Designing a nanobody against the regulator of nucleoside diphosphate kinase from Hyphomicrobium

The target in these notes was the regulator of nucleoside diphosphate kinase from Hyphomicrobium, and the binder was a nanobody, a single antibody domain that reaches its target through three loops called CDR1, CDR2 and CDR3. The site posed a mixed chemical problem. It lay mostly on helices and was crowded with charge: acidic Glu20, Asp31, Glu46 and Glu48 sat among basic Arg21, Arg45 and Arg49. Between them were greasy patches, chiefly Phe24 and Leu44, and a stretch from Leu47 to Ala50 whose backbone was open to hydrogen bonding. A binder here had to pair charges correctly, cover the greasy surface, and avoid setting like charges against each other.

No binder described here was ever made or tested; every structure and every effect on binding was computed, not measured.

Residues are numbered sequentially along each chain, so the nanobody numbers do not follow an antibody numbering scheme.

Target sequence: MLFHPVSEALPQIFVSENEERSLFTLATAADLTQRSRDAAQSLLRELERAHVVSEEKVPRNVVRMNSRVEFVLDDTNRRRVEIVYPRDADIDAGKISILTPVGAALFGLSAGQMMMLQGNDGRPHKLRVISVVQRSTSS

Starting nanobody: QVQLVESGGGLVQPGRSLRLSCAASGYDISRAGLAWYRQAPGKQRELVASITRYGPIKYADSVKGRFTISRDNGKNTVYLQMNSLKPEDTAVYYCNVGWNRYWGQGTQVTVSS

Computed backbone of the complex, before any changes:
Amino acid sequence: MLFHPVSEALPQIFVSENEERSLFTLATAADLTQRSRDAAQSLLRELERAHVVSEEKVPRNVVRMNSRVEFVLDDTNRRRVEIVYPRDADIDAGKISILTPVGAALFGLSAGQMMMLQGNDGRPHKLRVISVVQRSTSS
Amino acid sequence: QVQLVESGGGLVQPGRSLRLSCAASGYDISRAGLAWYRQAPGKQRELVASITRYGPIKYADSVKGRFTISRDNGKNTVYLQMNSLKPEDTAVYYCNVGWNRYWGQGTQVTVSS
Repeated sequence: MLFHPVSEALPQIFVSENEERSLFTLATAADLTQRSRDAAQSLLRELERAHVVSEEKVPRNVVRMNSRVEFVLDDTNRRRVEIVYPRDADIDAGKISILTPVGAALFGLSAGQMMMLQGNDGRPHKLRVISVVQRSTSS
Repeated sequence: QVQLVESGGGLVQPGRSLRLSCAASGYDISRAGLAWYRQAPGKQRELVASITRYGPIKYADSVKGRFTISRDNGKNTVYLQMNSLKPEDTAVYYCNVGWNRYWGQGTQVTVSS
């Protein structure tokens, strides 16, 4: 479950039109098959509140699919991951699925923003995005 | 503050109809996942119907063809039209918005002679 500290609103997030559609489709399918259901529902909630923009208007510091993201977990654990679709997940390569608690929590955030998530241990954890590097497209 | 207020429940005879309404305030339902659940005494809460932005409308097998979920974005309200009601439809009906994030307090539907 994704949340922000009790007295604060959730951070503003962005998503492209194409990614909103593809991620909505992915997450609804995952919810139906009960695979990664909690993460899928969290992602769907985020997509419902996201600012949907055209591809060229997504700010460059926003976490997208295939972004390389540096973040701090619980104020002490600096991590670096790439956000990918489930079929491309590879923990040894630092590629985490969008359909994981961390993947869903990071998606759409801008550098500098933070989000709380409930970990698999049932405890709240804080994520803060430090930097976002977009994957280069061939052009 | 988000509030969901269900209405339209009551006691009806088998074969009759009811229309449930769920008026939302503090949350825009136009992009939201919307659902109706029900819970009969001693049973688990079950999904009755759901509607999402891109996905198909879903119904529990036991209500297909009899119940219709709909929304009115202008009134920020979700509906459940329940036709051909049966005694086994007796339950408390709950409106759910935002993929299990927000719930109403429920409205009782009782179908009996």

In the starting model, CDR1 centered on Arg31, which formed a salt bridge with the target's Glu20 and reached the backbone of Leu47, Glu48 and Ala50 through its side chain. Tyr27 and Gly33 also bonded to Glu48. In CDR2, Arg53 paired with Glu20, while Thr52 and Tyr54 lay against Phe24. In CDR3, Trp99 covered Leu44 and Arg45, with Gly98, Asn100 and Arg101 around it. Each variant below was built on the best design so far and compared with it.

The first variant carried Arg101Ile, in CDR3. Relative to the starting design, it was predicted to bind far worse. Arg101 had rested against the target's Arg45 even though both are positively charged. Ile101 could not be placed reliably by the model, so its new contacts cannot be described. Isoleucine is shorter and has no charge or hydrogen-bonding group, which may have left this polar corner poorly served. The starting design was kept.

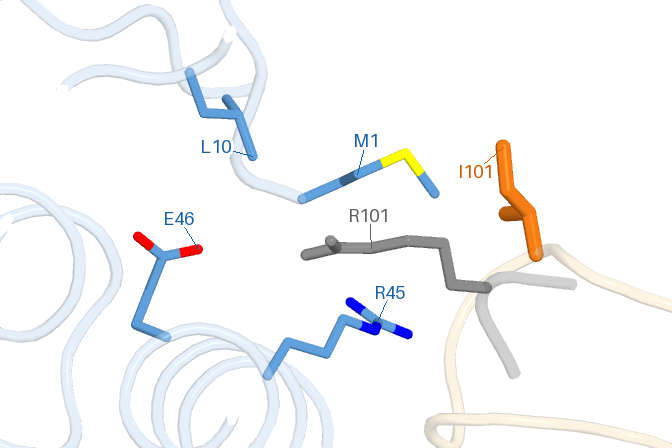
Close-up of Arg101Ile laid onto the earlier design's pose, with the old side chain gray, the new one orange, and the target's residues, including Arg45 and Glu46, blue. Throughout, dashed lines are the polar contacts of just the one model drawn; only those that persist from model to model count as bonds in the text.

The next mutation was Gly98Ser, at the start of the same CDR3 stretch. With it applied to the binder, binding was predicted to go up. Gly98 had offered only its backbone, which hydrogen-bonded to Arg45. Ser98 kept that bond and added one to Glu48. A small hydroxyl beside an acidic residue is a sensible pairing, and this probably outweighed the loss of Lys58's contact with Leu32 elsewhere. Ser98 was carried forward as part of the best design so far.

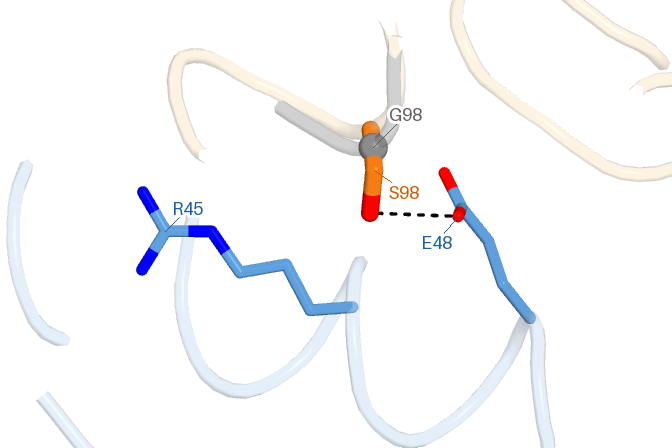
Close-up of Gly98Ser beside the target's Arg45 and Glu48.

Position 101 was then changed again, this time by Arg101Gly. The variant's predicted affinity for the target decreased. Gly101 has no side chain and made only marginal contact with Arg45, where Arg101 had lain against it. The neighborhood shifted too: Ser98 now leaned on Arg45 but lost its backbone bond to it, and Tyr27 lost its bond to Glu48. The likeliest reading is that the long arginine side chain was useful despite the like charge nearby. Arg101 stayed.

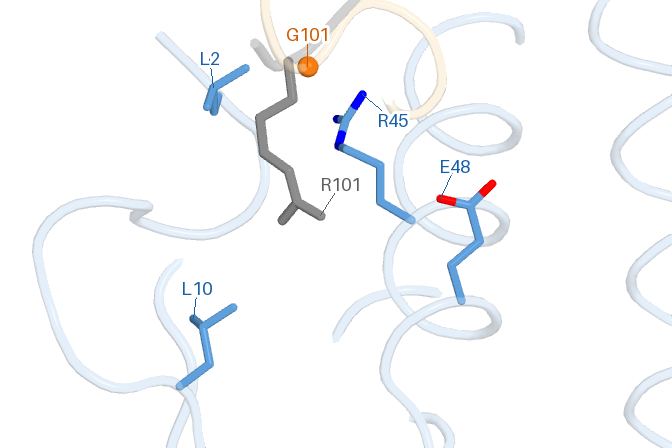
Close-up of Arg101Gly, with the target's Arg45 and Glu48 among the residues drawn.

Two mutations came together in the next variant, Arg31Phe in CDR1 and Ser98Thr in CDR3: by prediction, a far worse binder. Arg31 had bonded to the backbone of Leu47, Glu48 and Ala50, and Ser98 had bonded to Arg45 and Glu48. Neither replacement settled into a position the model could support. Phenylalanine cannot make the hydrogen bonds that Arg31 made, which is a plausible cause, but the pair was not separated, so the threonine may share the blame. Both mutations were dropped.

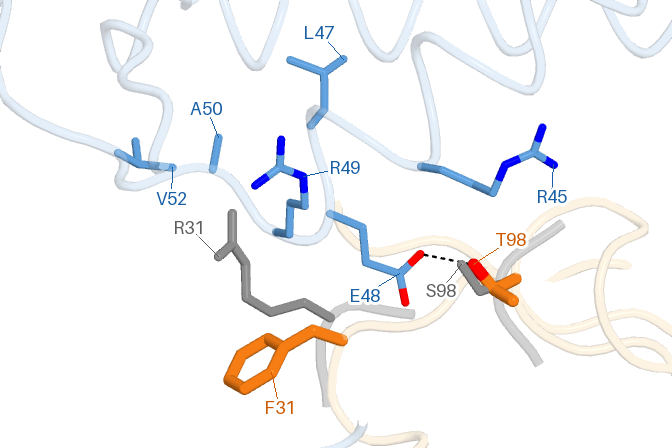
Close-up of Arg31Phe and Ser98Thr near the target's Arg45, Leu47, Glu48 and Ala50.

Attention moved to CDR2 with Tyr54Pro. Relative to the best design so far, this variant was expected to bind worse. Tyr54 had hydrogen-bonded to Glu20 and spread over Glu20, Arg21 and Phe24. Pro54 still touched Phe24 but lost everything else. Proline is small, with neither an aromatic ring nor a hydroxyl, so it probably covered too little of this surface. Tyr54 was retained.

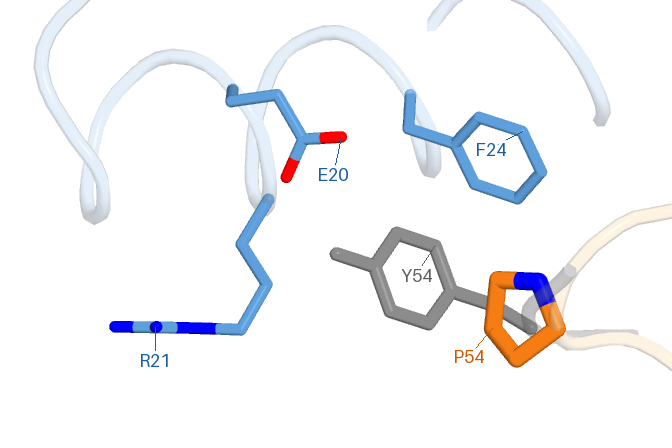
Close-up of Tyr54Pro facing the target's Glu20, Arg21 and Phe24.

The following variant combined Tyr27Arg in CDR1 with Lys58Leu in CDR2. With both in place, binding was predicted to go down. Tyr27 had hydrogen-bonded to Glu48, whereas Arg27 scarcely met that residue, even though their charges are opposite. Leu58 did gain a real contact with Leu32, where Lys58 had only grazed it, and Trp99 lost its contact with Thr28. Opposite charges help only if the side chains actually meet, and here they did not. Which mutation did the harm remains open, and neither was kept.

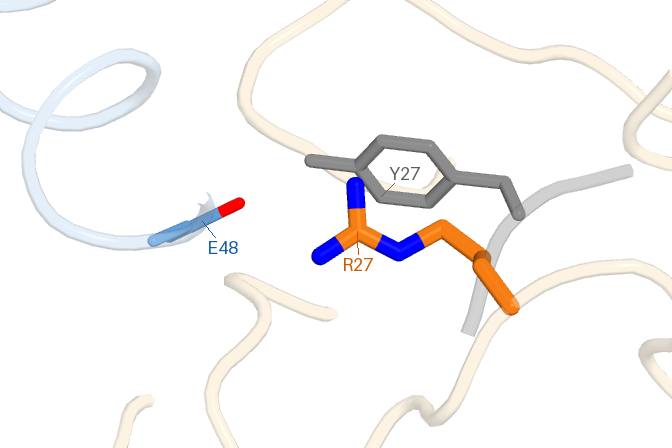
Close-up of Tyr27Arg beside the target's Glu48.

Asn100Lys came next, in CDR3. The variant's predicted affinity was maintained, at about the level of the best design so far. Asn100 had been only lightly in touch with Gln41 and Arg45, so there was little to lose. Lys100 came near the target's Arg37, a pairing of like charges that would not be expected to help. The design kept Asn100.

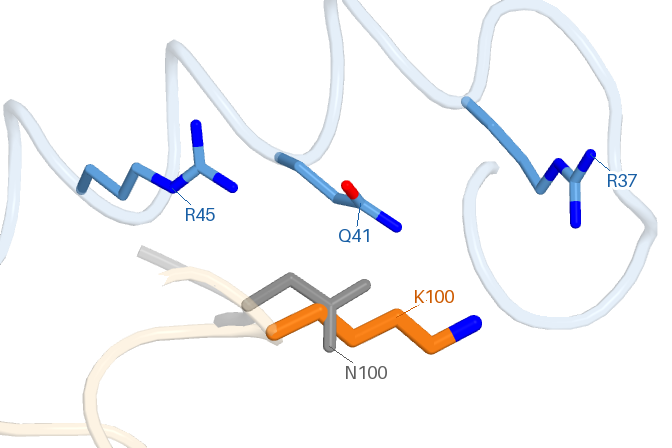
Close-up of Asn100Lys with the target's Arg37, Gln41 and Arg45.

Position 54 was tried again with Tyr54Met: a far worse binder, according to the prediction. Methionine is greasy and flexible, and might have been expected to suit Phe24, yet the model found no dependable placement for it. It lacks both the ring and the hydroxyl with which Tyr54 had engaged Glu20, Arg21 and Phe24, and that is the probable reason. Tyr54 remained.

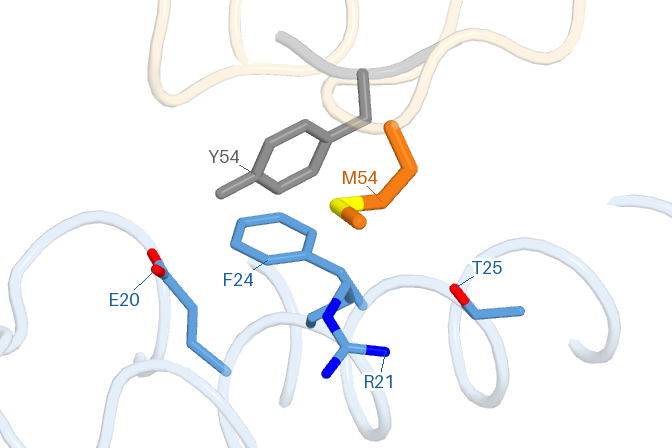
Close-up of Tyr54Met with the target's Glu20, Arg21 and Phe24 among the residues drawn.

Two arginines were replaced at once by Arg31Glu in CDR1 and Arg53Asn in CDR2. Relative to the best design so far, the double variant was predicted to bind far worse. Arg31 had held the backbone from Leu47 to Ala50, and Arg53 had formed a salt bridge with Glu20. Neither new residue could be placed with any assurance. Putting a negative charge into a site that already held Glu20 and Glu48, while removing a positive one, likely produced repulsion where there had been attraction. The two effects cannot be told apart, and both arginines were kept.

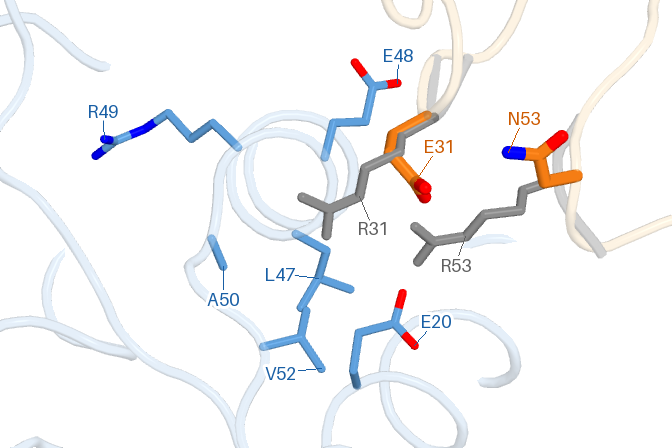
Close-up of Arg31Glu and Arg53Asn laid onto the earlier design's pose, near the target's Glu20, Glu48 and Ala50.

Arg31His then tested position 31 by itself. With this mutation, binding was predicted to go down sharply. His31 made only slight contact with Glu48 and lost all the side-chain bonds to the backbone of Leu47, Glu48 and Ala50. Lys58 regained its contact with Leu32, but that did not compensate. Histidine is shorter than arginine and probably could not reach the same partners. Arg31 stayed in place.

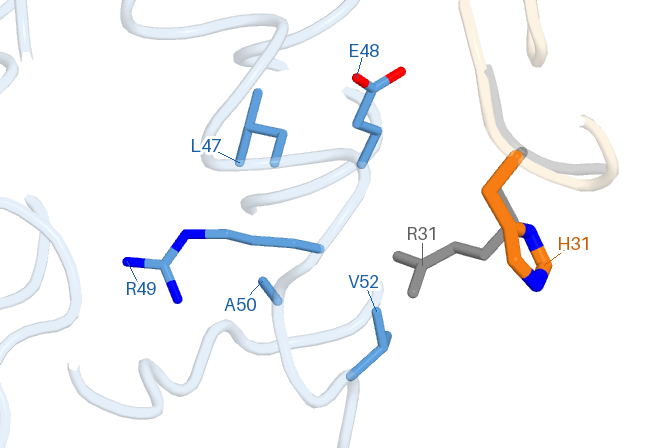
Close-up of Arg31His near the target's Leu47, Glu48 and Ala50.

Tyr54Phe was paired with Ser98Asp in the next variant. Its predicted affinity for the target decreased by a large margin. Phe54 would have kept the ring of Tyr54 without the hydroxyl that bonded to Glu20, while Asp98 put a negative charge where Ser98 had bonded to Glu48. That second change looks the more hazardous, since acid beside acid repels, but the model placed neither residue reliably and the pair was never split. Neither mutation was carried forward.

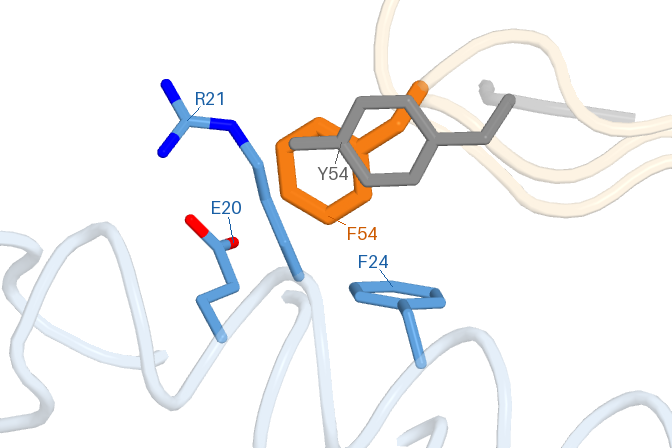
Close-up of Tyr54Phe facing the target's Glu20, Arg21 and Phe24.

Another aromatic residue was tried at the same CDR2 position with Tyr54Trp: a better binder, by prediction. Trp54 gave up the hydrogen bond to Glu20 but still lay across Glu20, Arg21 and Phe24. Meanwhile Arg31 gained a salt bridge with Glu20, and Trp99 lost its contact with Phe24. The broader aromatic surface of tryptophan probably repaid the lost hydroxyl. Trp54 joined Ser98 in the best design so far.

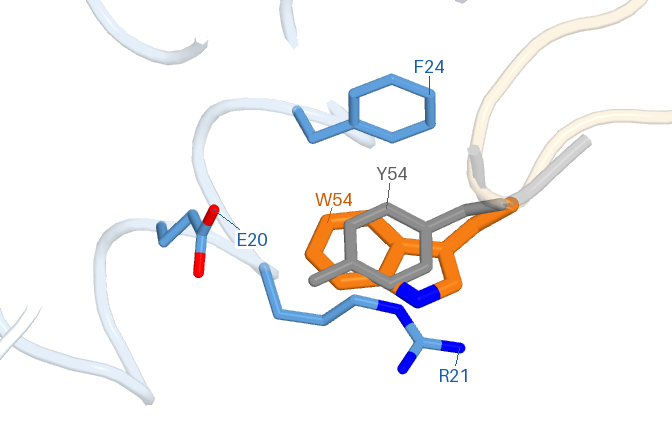
Close-up of Tyr54Trp against the target's Glu20, Arg21 and Phe24.

Thr52Gln in CDR2 and Ser98Arg in CDR3 were introduced together. Relative to the best design so far, this variant was predicted to bind far worse. Thr52 had rested on Phe24, and Ser98 had bonded to Arg45 and Glu48. The model could not settle either replacement. A bulky positive side chain next to the target's Arg45 may have been unwelcome, though Gln52 could also have contributed. Thr52 and Ser98 were kept.

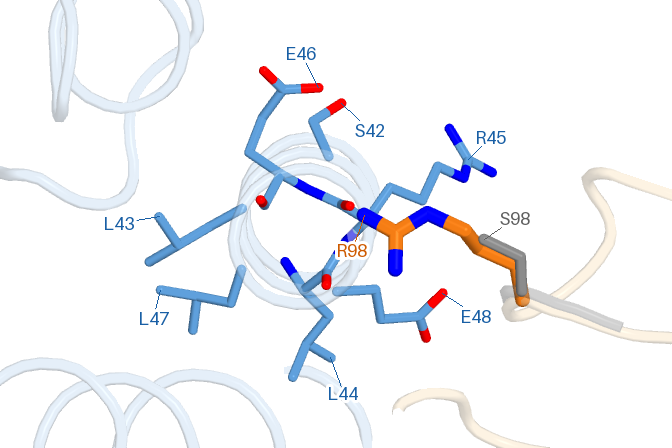
Close-up of Ser98Arg laid onto the earlier design's pose, with the target's Arg45 and Glu48 among the residues drawn.

The central CDR3 residue was changed by Trp99His. With this mutation, binding was predicted to fall steeply. His99 preserved the hydrogen bonds to Arg45 and Glu48 and still touched Leu44, but it lost the contacts that Trp99 had made with Thr28, Gln41 and the side of Arg45. Since the hydrogen bonds survived, the likely cost was the lost coverage: histidine's ring is smaller and more polar. Trp99 was retained.

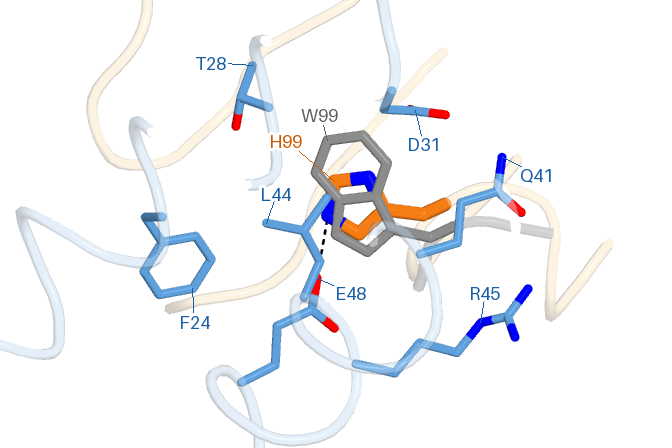
Close-up of Trp99His with the target's Thr28, Gln41, Leu44, Arg45 and Glu48 among the residues drawn.

The next variant joined Gly33Arg in CDR1 to Thr52Asn in CDR2. Its predicted affinity for the target increased. The listed contacts do not explain why. Arg33 kept the backbone bond to Glu48 that Gly33 had made, with no new side-chain contact, and Asn52 touched Phe24 less than Thr52 had. Tyr27, Ser98 and Trp99 each lost a contact as well. An added positive charge could favor a site rich in acids, but that is only a guess. Arg33 and Asn52 were both carried forward, with no way to divide the credit.

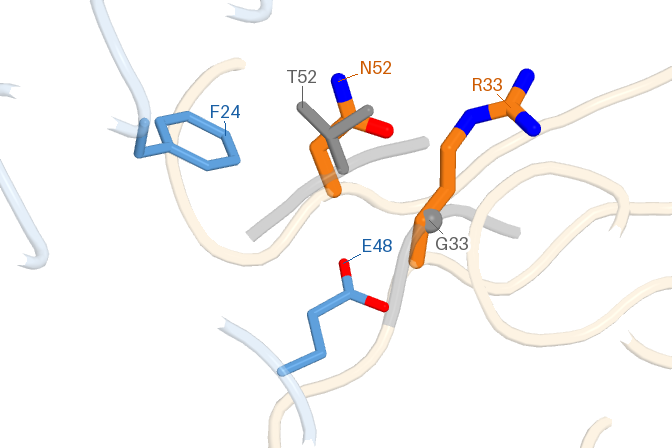
Close-up of Gly33Arg and Thr52Asn near the target's Phe24 and Glu48.

Arg31Lys then offered the mildest possible swap at position 31, one positive charge for another: a far worse binder, by prediction. Lys31 kept a bond to the backbone of Ala50 but lost the salt bridge with Glu20 and the bonds to Leu47 and Glu48. Arg53 also lost its contact with Phe24. Charge alone was evidently not enough in the model; arginine's larger head group can serve several partners at once, and lysine's single amine serves fewer. Arg31 stayed.

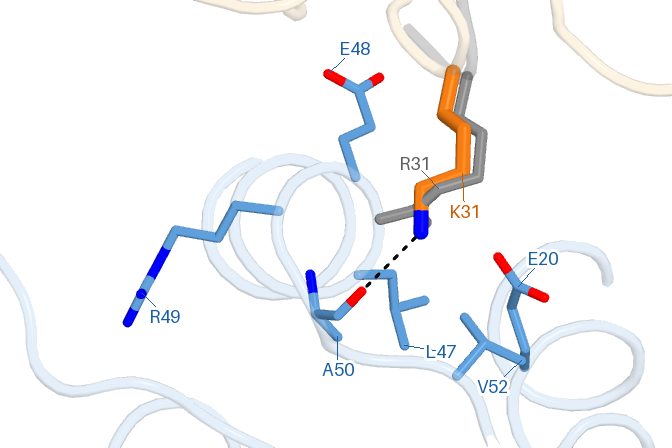
Close-up of Arg31Lys near the target's Glu20, Leu47, Glu48 and Ala50.

Ala32Ser in CDR1 came together with Gly55Val in CDR2. Relative to the best design so far, this variant was predicted to bind better. Ala32 had merely brushed Glu48, while Ser32 hydrogen-bonded to it and lay against it. Gly55 had no steady partner, while Val55 covered part of Phe24. Each replacement suited its neighbor, a hydroxyl for an acid and a greasy side chain for an aromatic ring. Contacts also shifted around them: Asn52 now rested on Phe24, and Arg101 bonded to the backbone of Arg45, while Asn100 lost its bond to Gln41. Both mutations were carried forward, and their shares of the gain are unknown.

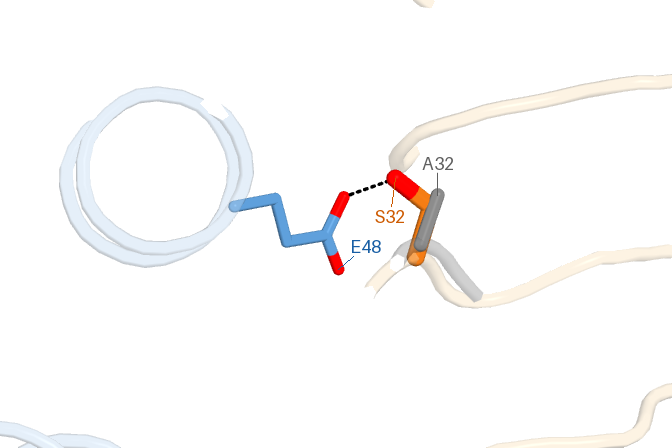
Close-up of Ala32Ser beside the target's Glu48.

Arg53Thr addressed the other CDR2 arginine. With it applied, binding was predicted to go down by a large margin. Arg53 had formed a salt bridge with Glu20; Thr53 is short and uncharged, and only skimmed Val52. The whole binder also sat differently on the target, so the damage was not confined to one contact. Losing the charge pair is the probable trigger. Arg53 was kept.

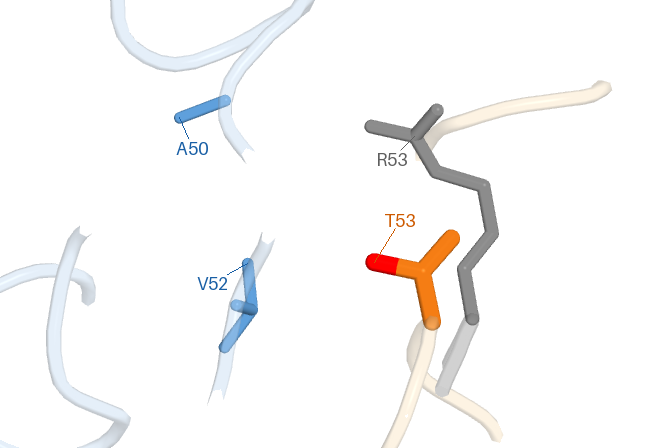
Close-up of Arg53Thr near the target's Ala50 and Val52, with the old binder laid onto the new pose.

The overall best was therefore the design carrying Ala32Ser, Gly33Arg, Thr52Asn, Tyr54Trp, Gly55Val and Gly98Ser. It was predicted to bind far better than the starting nanobody. In its model, Arg101 also formed a salt bridge with the target's Glu46.

Final nanobody: QVQLVESGGGLVQPGRSLRLSCAASGYDISRSRLAWYRQAPGKQRELVASINRWVPIKYADSVKGRFTISRDNGKNTVYLQMNSLKPEDTAVYYCNVSWNRYWGQGTQVTVSS

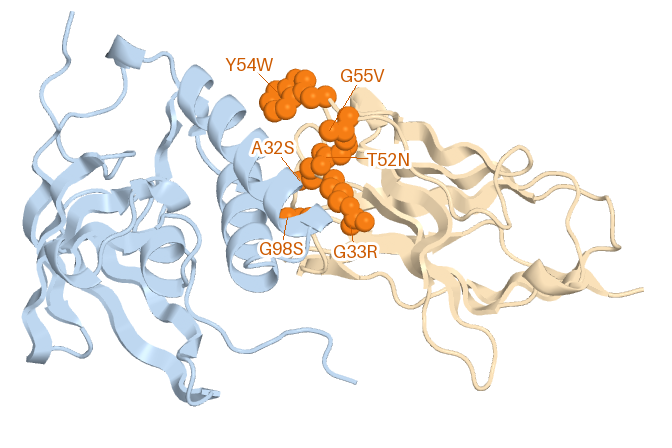
The whole final complex, with the target pale blue, the binder pale orange, and the side chains that differ from the start shown as orange spheres.

What did this target want from a binder? The predictions favored arginine at position 31 most clearly: histidine and lysine each failed there alone, so both reach and several hydrogen-bonding groups seemed to matter, not just charge. Arginine at 53, paired with Glu20, also looked essential. Position 54 wanted a broad aromatic residue over Glu20, Arg21 and Phe24; tryptophan was favored over tyrosine, and proline and methionine were poor. Position 99 wanted tryptophan, whose coverage histidine could not replace even with its hydrogen bonds intact.

Around these anchors, small hydroxyls suited Glu48. Serine at 98 was favored over glycine on its own evidence, while threonine, aspartate and arginine there appeared only in poor double variants and remain suspect, not condemned. Serine at 32 and valine at 55 made fitting contacts but were tested only together, as were arginine at 33 and asparagine at 52. At 101, arginine was favored over glycine and isoleucine, despite its nearness to Arg45. Position 100 seemed tolerant, at least of lysine.

The things to avoid follow from the same chemistry: shortening the key arginines, trading broad aromatic rings for smaller or non-aromatic side chains, and, more tentatively, placing a negative charge near Glu20 and Glu48.